A binder for this site on MazF, a toxin-family protein from Hyphomicrobiales, faces a mixed chemical problem. Much of the surface is made of loops, where exposed backbone and small polar groups lie among charged side chains and aromatic rings. Covering such a surface displaces water, so the binder must make up for the hydrogen bonds that water supplies. All structures and binding effects here are model predictions, and experiments might show something different.

Target sequence: MKRGDVVIVALPGDYGKARPAVVLQNDRLAGKLDSSVIALLTTFDEGARVLRVAVEPTKENGLAKTSRVMVDKLYSLPRHRMREAIGHLDTETMLNVDRALMMLLALDPLRVNDRSSPSEGDTP

Starting binder, 80 residues: SKEEKYEAQGSALIDEIEALFAELKAAGKEEEAAPVRQELNAYYQLEPEDLKGLTVDEAVGKMRSTLISIIEKLKEVLNQ

A model of the two together, with the target as the first chain:
Amino acid sequence: MKRGDVVIVALPGDYGKARPAVVLQNDRLAGKLDSSVIALLTTFDEGARVLRVAVEPTKENGLAKTSRVMVDKLYSLPRHRMREAIGHLDTETMLNVDRALMMLLALDPLRVNDRSSPSEGDTP
Amino acid sequence: SKEEKYEAQGSALIDEIEALFAELKAAGKEEEAAPVRQELNAYYQLEPEDLKGLTVDEAVGKMRSTLISIIEKLKEVLNQ
Repeated sequence: MKRGDVVIVALPGDYGKARPAVVLQNDRLAGKLDSSVIALLTTFDEGARVLRVAVEPTKENGLAKTSRVMVDKLYSLPRHRMREAIGHLDTETMLNVDRALMMLLALDPLRVNDRSSPSEGDTP
Repeated sequence: SKEEKYEAQGSALIDEIEALFAELKAAGKEEEAAPVRQELNAYYQLEPEDLKGLTVDEAVGKMRSTLISIIEKLKEVLNQ
């Protein structure tokens, strides 16, 4: 199970209905945690579009319908609620997911990884 | 609990389905099984909102019936 995998999950309260999700957990944490972070997939075409990443069905991703990764629907699930991957999202789609996550979580890679502007870029 | 029982039942049916797919692959029948794989993937995309208005028993019955139908189709492919 790797980041970008389309996995089948069972959420609490769904009466055991298995549904697709995208693994977001950093691969470097594989086997070190008893849970994994995922984003749900939906076929529903409404909601916060800036936080929804469109995905067309392909043989490689295992989806049957036009879908959206719901970056605003994140869960940390224990492994026993997750089944093996049915597919994997392509690099371009995962880059779009990454951009949506940065927006959702207010992450700024320039502040974390680059110190070129902290003194002059402050308030003004 | 009732939810745990439903989860175990659904998981067991999906385990049987994946075992049948593995048998079909070993028999060289992956291509014949591909439409049934698509049915399973469509089943996974049936959302809780699509089940709204059903009682718990009706929703579980629909999910179970769909998975059993998939198993029967895979057994038919294996026997041909």

Each variant is built on the incumbent, the best design so far, and compared with it. Target residues are labelled as such; all others belong to the binder.

## Variant 1: Gly10Ile

Gly10, in helix 1, has no lasting contact with the target. How should Gly10Ile rank against the starting design?

Prediction: Above it. Ile10 rests against target Gly16, plausibly filling space beside a residue with no side chain. Replacing glycine may also steady the helix. Gly10Ile is carried forward.

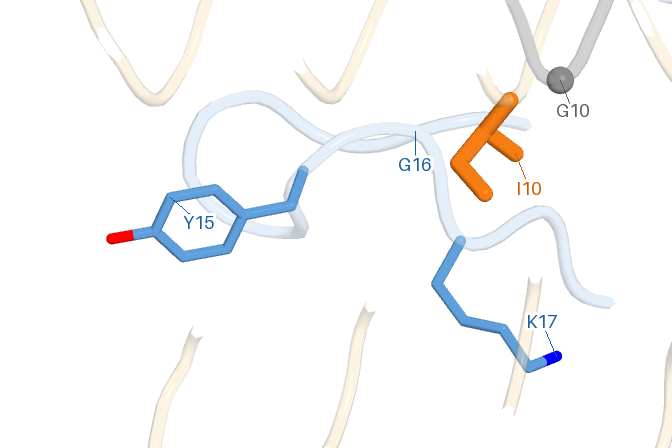
Gly10Ile near target Tyr15, Gly16 and Lys17, with the old side chain gray, the new one orange and target residues blue. Each close-up shows one of several predicted models, with close polar atoms joined by dashes; the discussion ignores those that don't recur across predictions.

## Variant 2: Positions 7, 10, 42 and 45

In helix 1, Glu7 pairs with target Arg81 and Ile10 meets target Gly16. In helix 2, Ala42 grazes target Ala64, while Gln45 hydrogen-bonds to target Ser67 and the backbone of target Ala64 and Lys65. Do Glu7Met, Ile10Tyr, Ala42Phe and Gln45Trp make a tighter or looser binder?

Prediction: Much looser. Met7 and Tyr10 still touch the target, but Phe42 finds no steady partner. Trp45 lies against target Pro20, Leu63 and their neighbours without glutamine's hydrogen bonds. The salt bridge disappears, as do hydrogen bonds from Ser11 and Asn41. These polar losses probably matter, though no single replacement can be blamed.

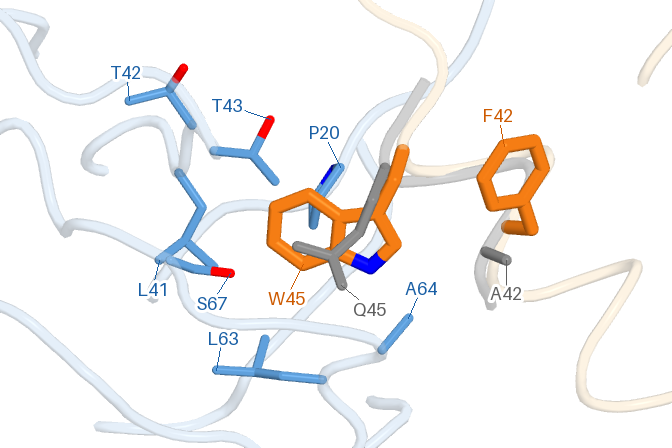
Gln45Trp and Ala42Phe near target Pro20, Leu63, Ala64 and Ser67.

## Variant 3: Glu49Trp

Glu49, in the loop after helix 2, lies against target Phe44. Does Glu49Trp push affinity up or down?

Prediction: Neither direction, it seems. Trp49 meets the same ring, and its larger aromatic surface brings no evident benefit.

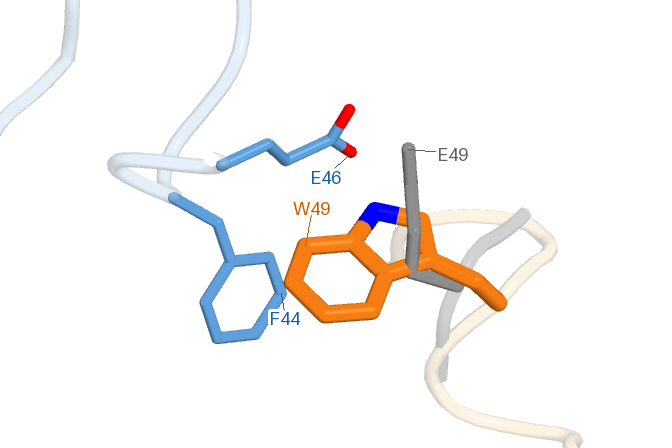
Glu49Trp beside target Phe44 and Glu46.

## Variant 4: Pro48Tyr

Loop residue Pro48 just brushes target Arg19. Is Pro48Tyr affinity-enhancing, affinity-reducing or affinity-neutral?

Prediction: Affinity-neutral. Tyr48 makes no persistent contact, and Tyr43 loses its packing against target Lys17. The proline apparently contributes little that needs preserving.

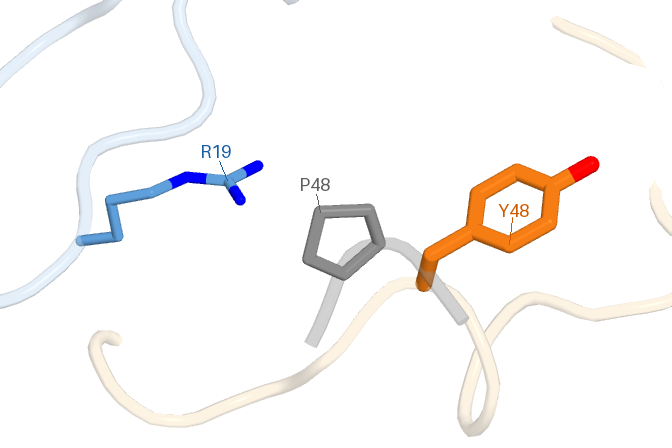
Pro48Tyr near target Arg19.

## Variant 5: Glu47Asp

Loop residue Glu47 forms a salt bridge with target Arg19 and hydrogen bonds with target Thr42 and Thr43. Does Glu47Asp gain or lose affinity?

Prediction: Neither; affinity is roughly conserved. The shorter Asp47 gives up those bonds and touches target Phe44, while Tyr43 loses its packing against target Lys17. Exposed polar bonds may offer little net gain because water competes for the same groups.

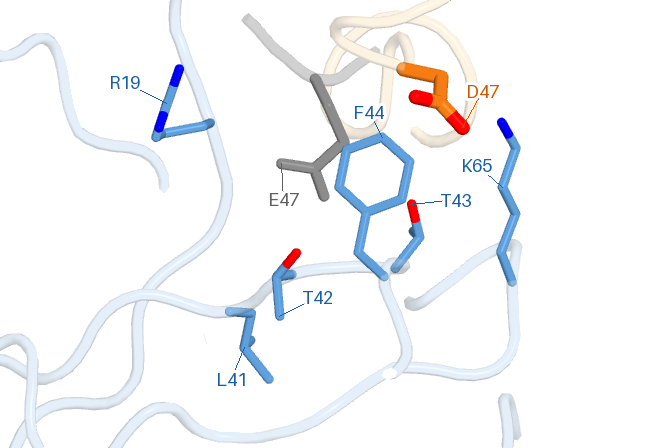
Glu47Asp near target Arg19, Thr42, Thr43 and Phe44.

## Variant 6: Positions 10, 16, 46 and 56

Ile10 touches target Gly16, and Glu16 in helix 1 has no steady partner. Loop residue Leu46 bonds through its backbone to target Lys17, and Val56 in helix 3 meets target Tyr15. Where does a variant with Ile10Gly, Glu16Val, Leu46Glu and Val56Ile rank?

Prediction: About level with the incumbent. Glu46 keeps the backbone bond and Ile56 the ring contact. Gly10 loses its contact, and the interface does not explain why undoing the earlier gain costs so little. The other replacements may compensate.

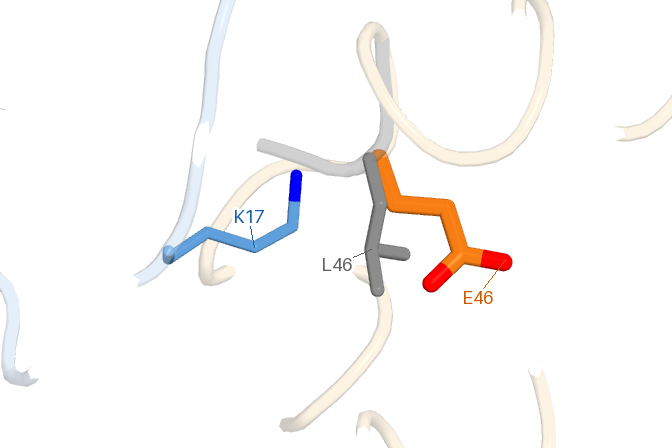
Leu46Glu beside target Lys17.

## Variant 7: Positions 3, 44, 46 and 47

Glu3 in helix 1 bonds to the backbone of target Gly13. Tyr44 in helix 2 covers target Ile8 and Ala18 and, like Leu46, bonds through its backbone to target Lys17. Glu47 pairs with target Arg19. Is binding tighter or looser with Glu3Leu, Tyr44Arg, Leu46Pro and Glu47Ala?

Prediction: Far looser, with no reliable bound arrangement from which to read contacts. Arginine may suit the nonpolar patch poorly, and proline may distort the loop, but their effects cannot be separated from the rest.

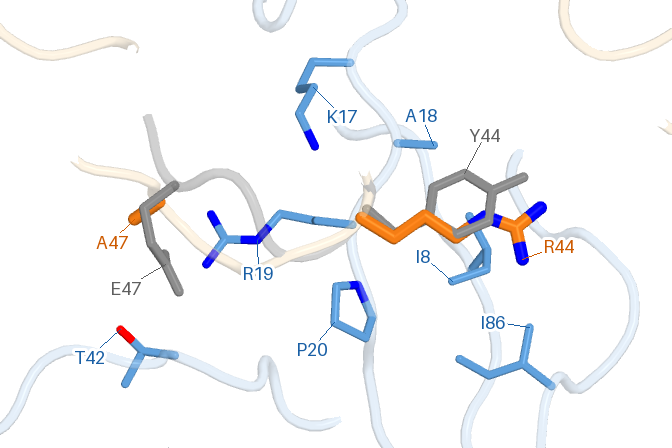
Tyr44Arg and Glu47Ala, laid onto the earlier design's pose, near target Ile8, Lys17, Ala18 and Arg19.

## Variant 8: Glu47Lys

Glu47 engages target Arg19, Thr42 and Thr43. Would you expect Glu47Lys to move affinity up or down?

Prediction: Down. Lys47 only skims target Thr43 and Lys65, and Tyr43 loses its packing against target Lys17. Aspartate sheds the same bonds without penalty, so the likelier cause is positive charge near target Arg19 and Lys65.

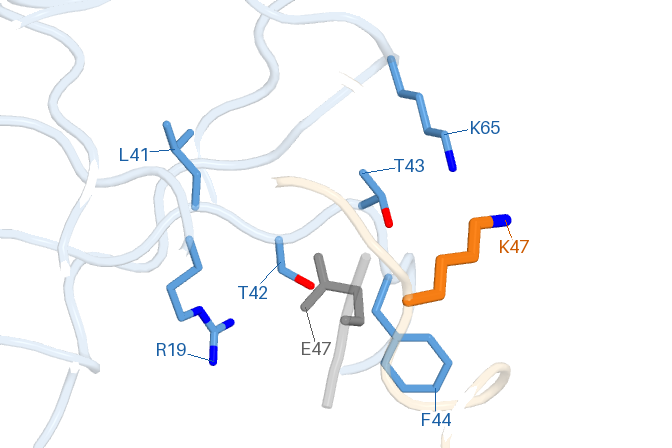
Glu47Lys near target Arg19, Thr43 and Lys65.

## Variant 9: Positions 14, 42, 45 and 48

Ile14 in helix 1 leans on target Arg83, while Ala42 and Pro48 graze target Ala64 and Arg19, respectively. Gln45 bonds to target Ala64, Lys65 and Ser67. How would you categorise Ile14Leu, Ala42Glu, Gln45Glu and Pro48Glu together?

Prediction: Affinity-neutral. Leu14 and Glu42 keep similar contacts. Glu45 retains the bonds to the target backbone but loses the one to target Ser67, and Glu48 approaches the like-charged target Asp14. Glutamate's resemblance to glutamine may help explain the tolerance.

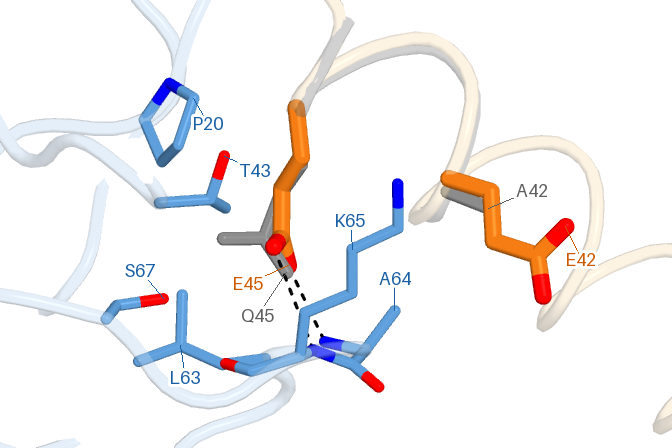
Gln45Glu and Ala42Glu near target Thr43, Ala64, Lys65 and Ser67.

## Variant 10: Gln45Asp

Besides making hydrogen bonds, Gln45 nestles against target Pro20, Thr43 and Leu63. Does Gln45Asp gain or lose affinity?

Prediction: Neither, to any clear degree. Asp45 keeps only the contact with target Thr43, and Glu3 loses its packing against target Gly13. Glutamine's hydrogen bonds thus appear dispensable, and their loss alone is unlikely to explain variant 2.

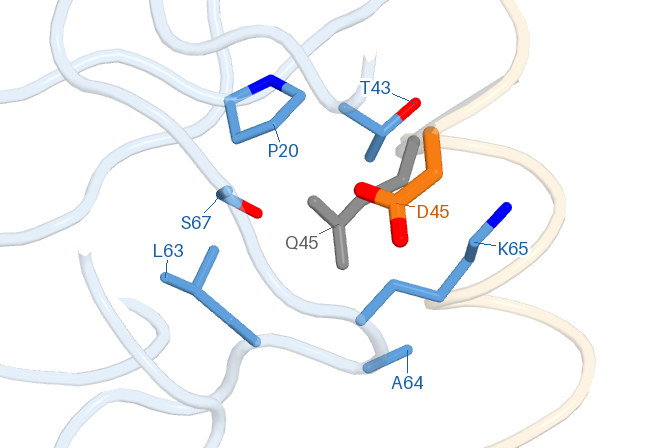
Gln45Asp near target Pro20, Thr43 and Leu63.

## Variant 11: Glu47Phe

Glu47 offers its carboxylate to target Arg19, Thr42 and Thr43. How should Glu47Phe rank against the incumbent?

Prediction: Below it. Phe47 touches both threonines without bonding to them. The contacts of Gln45 rearrange, and Asn41 loses its bond to target Gly62, suggesting that the rigid ring disturbs the neighbouring fit.

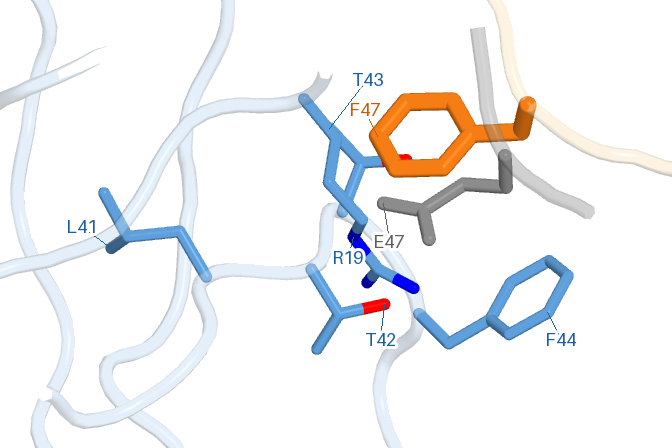
Glu47Phe near target Arg19, Thr42 and Thr43.

## Variant 12: Positions 11, 43, 44 and 60

Ser11 in helix 1 bonds to target Arg83. Tyr43 and Tyr44 hold target Lys17 through their backbones, with Tyr44 also covering target Ile8 and Ala18. Val60 in helix 3 brushes target Tyr15. Do Ser11Asn, Tyr43Ile, Tyr44Arg and Val60Glu tighten or loosen binding?

Prediction: They loosen it greatly, and the binder cannot be placed with confidence. Tyr44Arg is shared with variant 7, which casts suspicion on it, although neither variant isolates it.

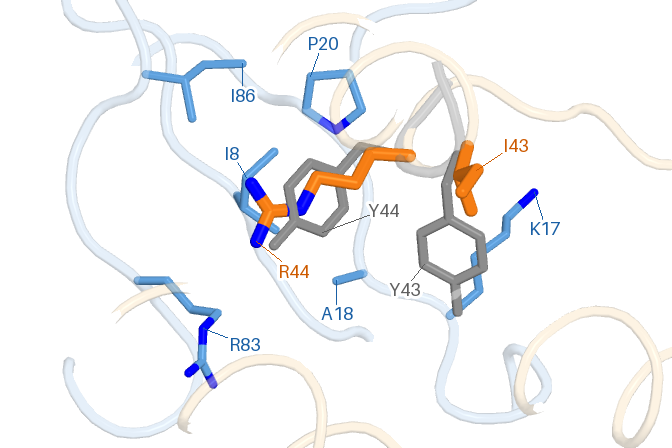
Tyr44Arg and Tyr43Ile near target Ile8, Lys17 and Ala18.

## Variant 13: Leu51Tyr

Loop residue Leu51 has no regular partner on the target. Does Leu51Tyr push affinity up or down?

Prediction: Up. Tyr51 makes only glancing contact with target Lys17, too little to explain the gain fully. The ring might also support the binder's loop. Leu51Tyr joins Gly10Ile in the incumbent.

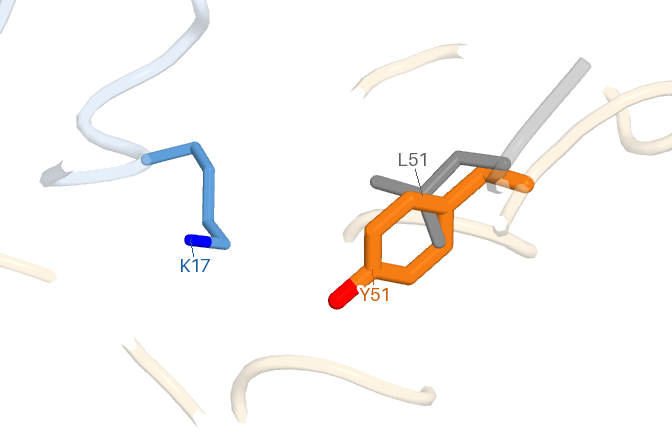
Leu51Tyr beside target Lys17.

## Variant 14: Gln38Tyr

Gln38, in helix 2, makes no sustained target contact. Is Gln38Tyr affinity-enhancing, affinity-reducing or affinity-neutral?

Prediction: Affinity-neutral. Tyr38 reaches target Ala64, but contact with so small a residue may bury too little surface to register alone.

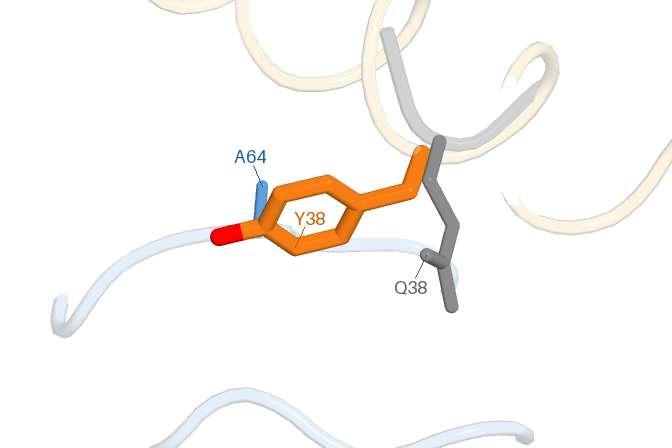
Gln38Tyr beside target Ala64.

## Variant 15: Ile14Leu

Ile14 rests against target Arg83. Does Ile14Leu by itself gain or lose affinity?

Prediction: Neither; affinity stays about the same. Leu14 keeps the contact, and either isomer presumably offers a suitable surface for the arginine's hydrocarbon stem.

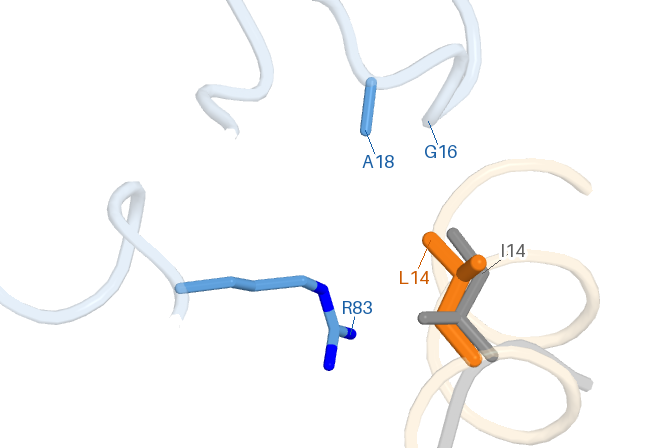
Ile14Leu near target Gly16, Ala18 and Arg83.

## Variant 16: Positions 3, 10, 15 and 45

Along helix 1, Glu3 bonds to target Gly13, Ile10 meets target Gly16 and Asp15 pairs with target Arg83. Gln45 sits among target Pro20, Thr43 and Leu63. Where does a variant with Glu3Val, Ile10Ser, Asp15Leu and Gln45Phe rank?

Prediction: Far below the incumbent, with no trustworthy binding geometry. As in variant 2, an aromatic ring at position 45 may be too bulky, but removing two interacting acids from helix 1 could matter as much.

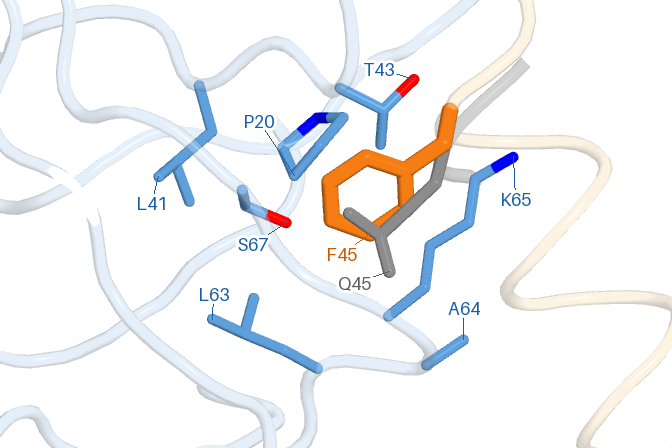
Gln45Phe near target Pro20, Thr43, Leu63 and Ser67.

## Variant 17: Positions 7, 14, 46 and 48

Glu7 pairs with target Arg81, Ile14 touches target Arg83, Leu46 bonds to target Lys17 and Pro48 skims target Arg19. Do Glu7Arg, Ile14Glu, Leu46Arg and Pro48Leu give a tighter or looser binder?

Prediction: Looser. Glu14 gains a salt bridge to target Arg83, Arg46 keeps the backbone bond, and Leu48 meets target Asp14 and Lys17. Arg7 bonds to the backbone of target Gly16 but loses the original salt bridge and approaches target Arg83, to which Ser11 loses its backbone bond. Charge repulsion is a plausible cause, though it is not tested alone.

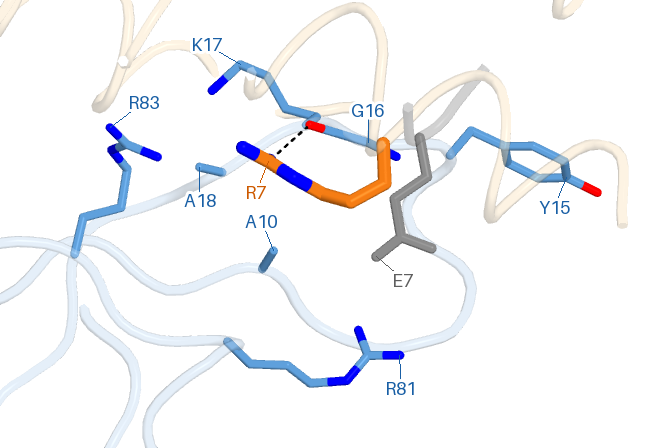
Glu7Arg near target Gly16, Arg81 and Arg83.

## Variant 18: Glu47Met

Glu47 bonds to target Arg19, Thr42 and Thr43 and, in this incumbent, also touches target Phe44. In your view, does Glu47Met send affinity up or down?

Prediction: Apparently neither. Met47 lies against target Thr42 and Phe44, and Asp50 gains contact with that ring. Flexible and uncharged, methionine may avoid both phenylalanine's awkward fit and lysine's repulsion.

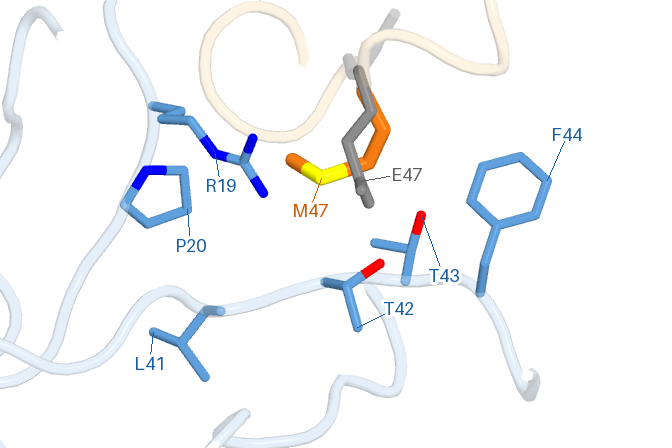
Glu47Met near target Arg19, Thr42 and Phe44.

## Variant 19: Positions 11, 14, 38 and 59

Ser11 and Ile14 both contact target Arg83, while Gln38 and the helix 3 residue Ala59 have no steady partners. How would you categorise Ser11Ala, Ile14Leu, Gln38Tyr and Ala59Met together?

Prediction: Affinity-enhancing. Ala11 keeps the backbone bond to target Arg83, and Leu14 stays against that arginine. Tyr38 meets target Ala64, and Met59 reaches target Tyr15. Since Ile14Leu and Gln38Tyr are each neutral alone, methionine's new contact or alanine's preference for helices may contribute, but a joint effect is also possible. All four replacements are kept.

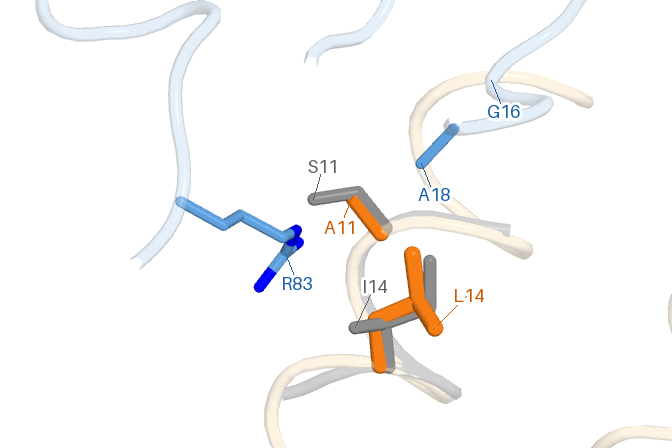
Ile14Leu and Ser11Ala near target Gly16, Ala18 and Arg83.

## The resulting design

Variant 19 is the best overall, combining Gly10Ile, Ser11Ala, Ile14Leu, Gln38Tyr, Leu51Tyr and Ala59Met. Its predicted binding ranks far above the start, and its interface is modelled with confidence.

Final sequence: SKEEKYEAQIAALLDEIEALFAELKAAGKEEEAAPVRYELNAYYQLEPEDYKGLTVDEMVGKMRSTLISIIEKLKEVLNQ

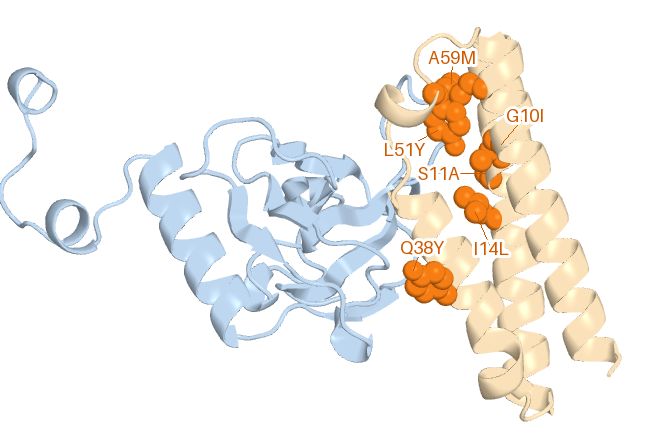
The whole final complex, with the target pale blue, the binder pale orange and side chains that differ from the start as orange spheres.

## What this target wants

The predictions favor surrounding the target loop from Gly13 to Ala18 with nonpolar and aromatic side chains. Tyr6, Val56 and Met59 meet target Tyr15, Ile10 covers target Gly16, and Tyr43, Tyr51 and Met63 flank target Lys17. That lysine also bonds to the backbone at binder positions 43, 44 and 46. Tyr44, over target Ile8 and Ala18, looks worth preserving, whereas position 46 keeps its bond with several side chains.

Along helix 1, the favored design sets acids opposite the target's arginines: Glu7 for target Arg81, and Asp15 and Glu18 for target Arg83, with leucine or isoleucine alongside at position 14. Position 45 accepts modest polar side chains, namely glutamine, glutamate or aspartate. Position 47 accepts either acid or methionine.

The predictions argue most directly against lysine or phenylalanine at position 47. Arginine at 7 or 44, a large ring at 45 and proline at 46 are also suspect, though they appear only alongside other replacements. Aromatic rings added singly at 38, 48 or 49 bring no predicted gain in affinity.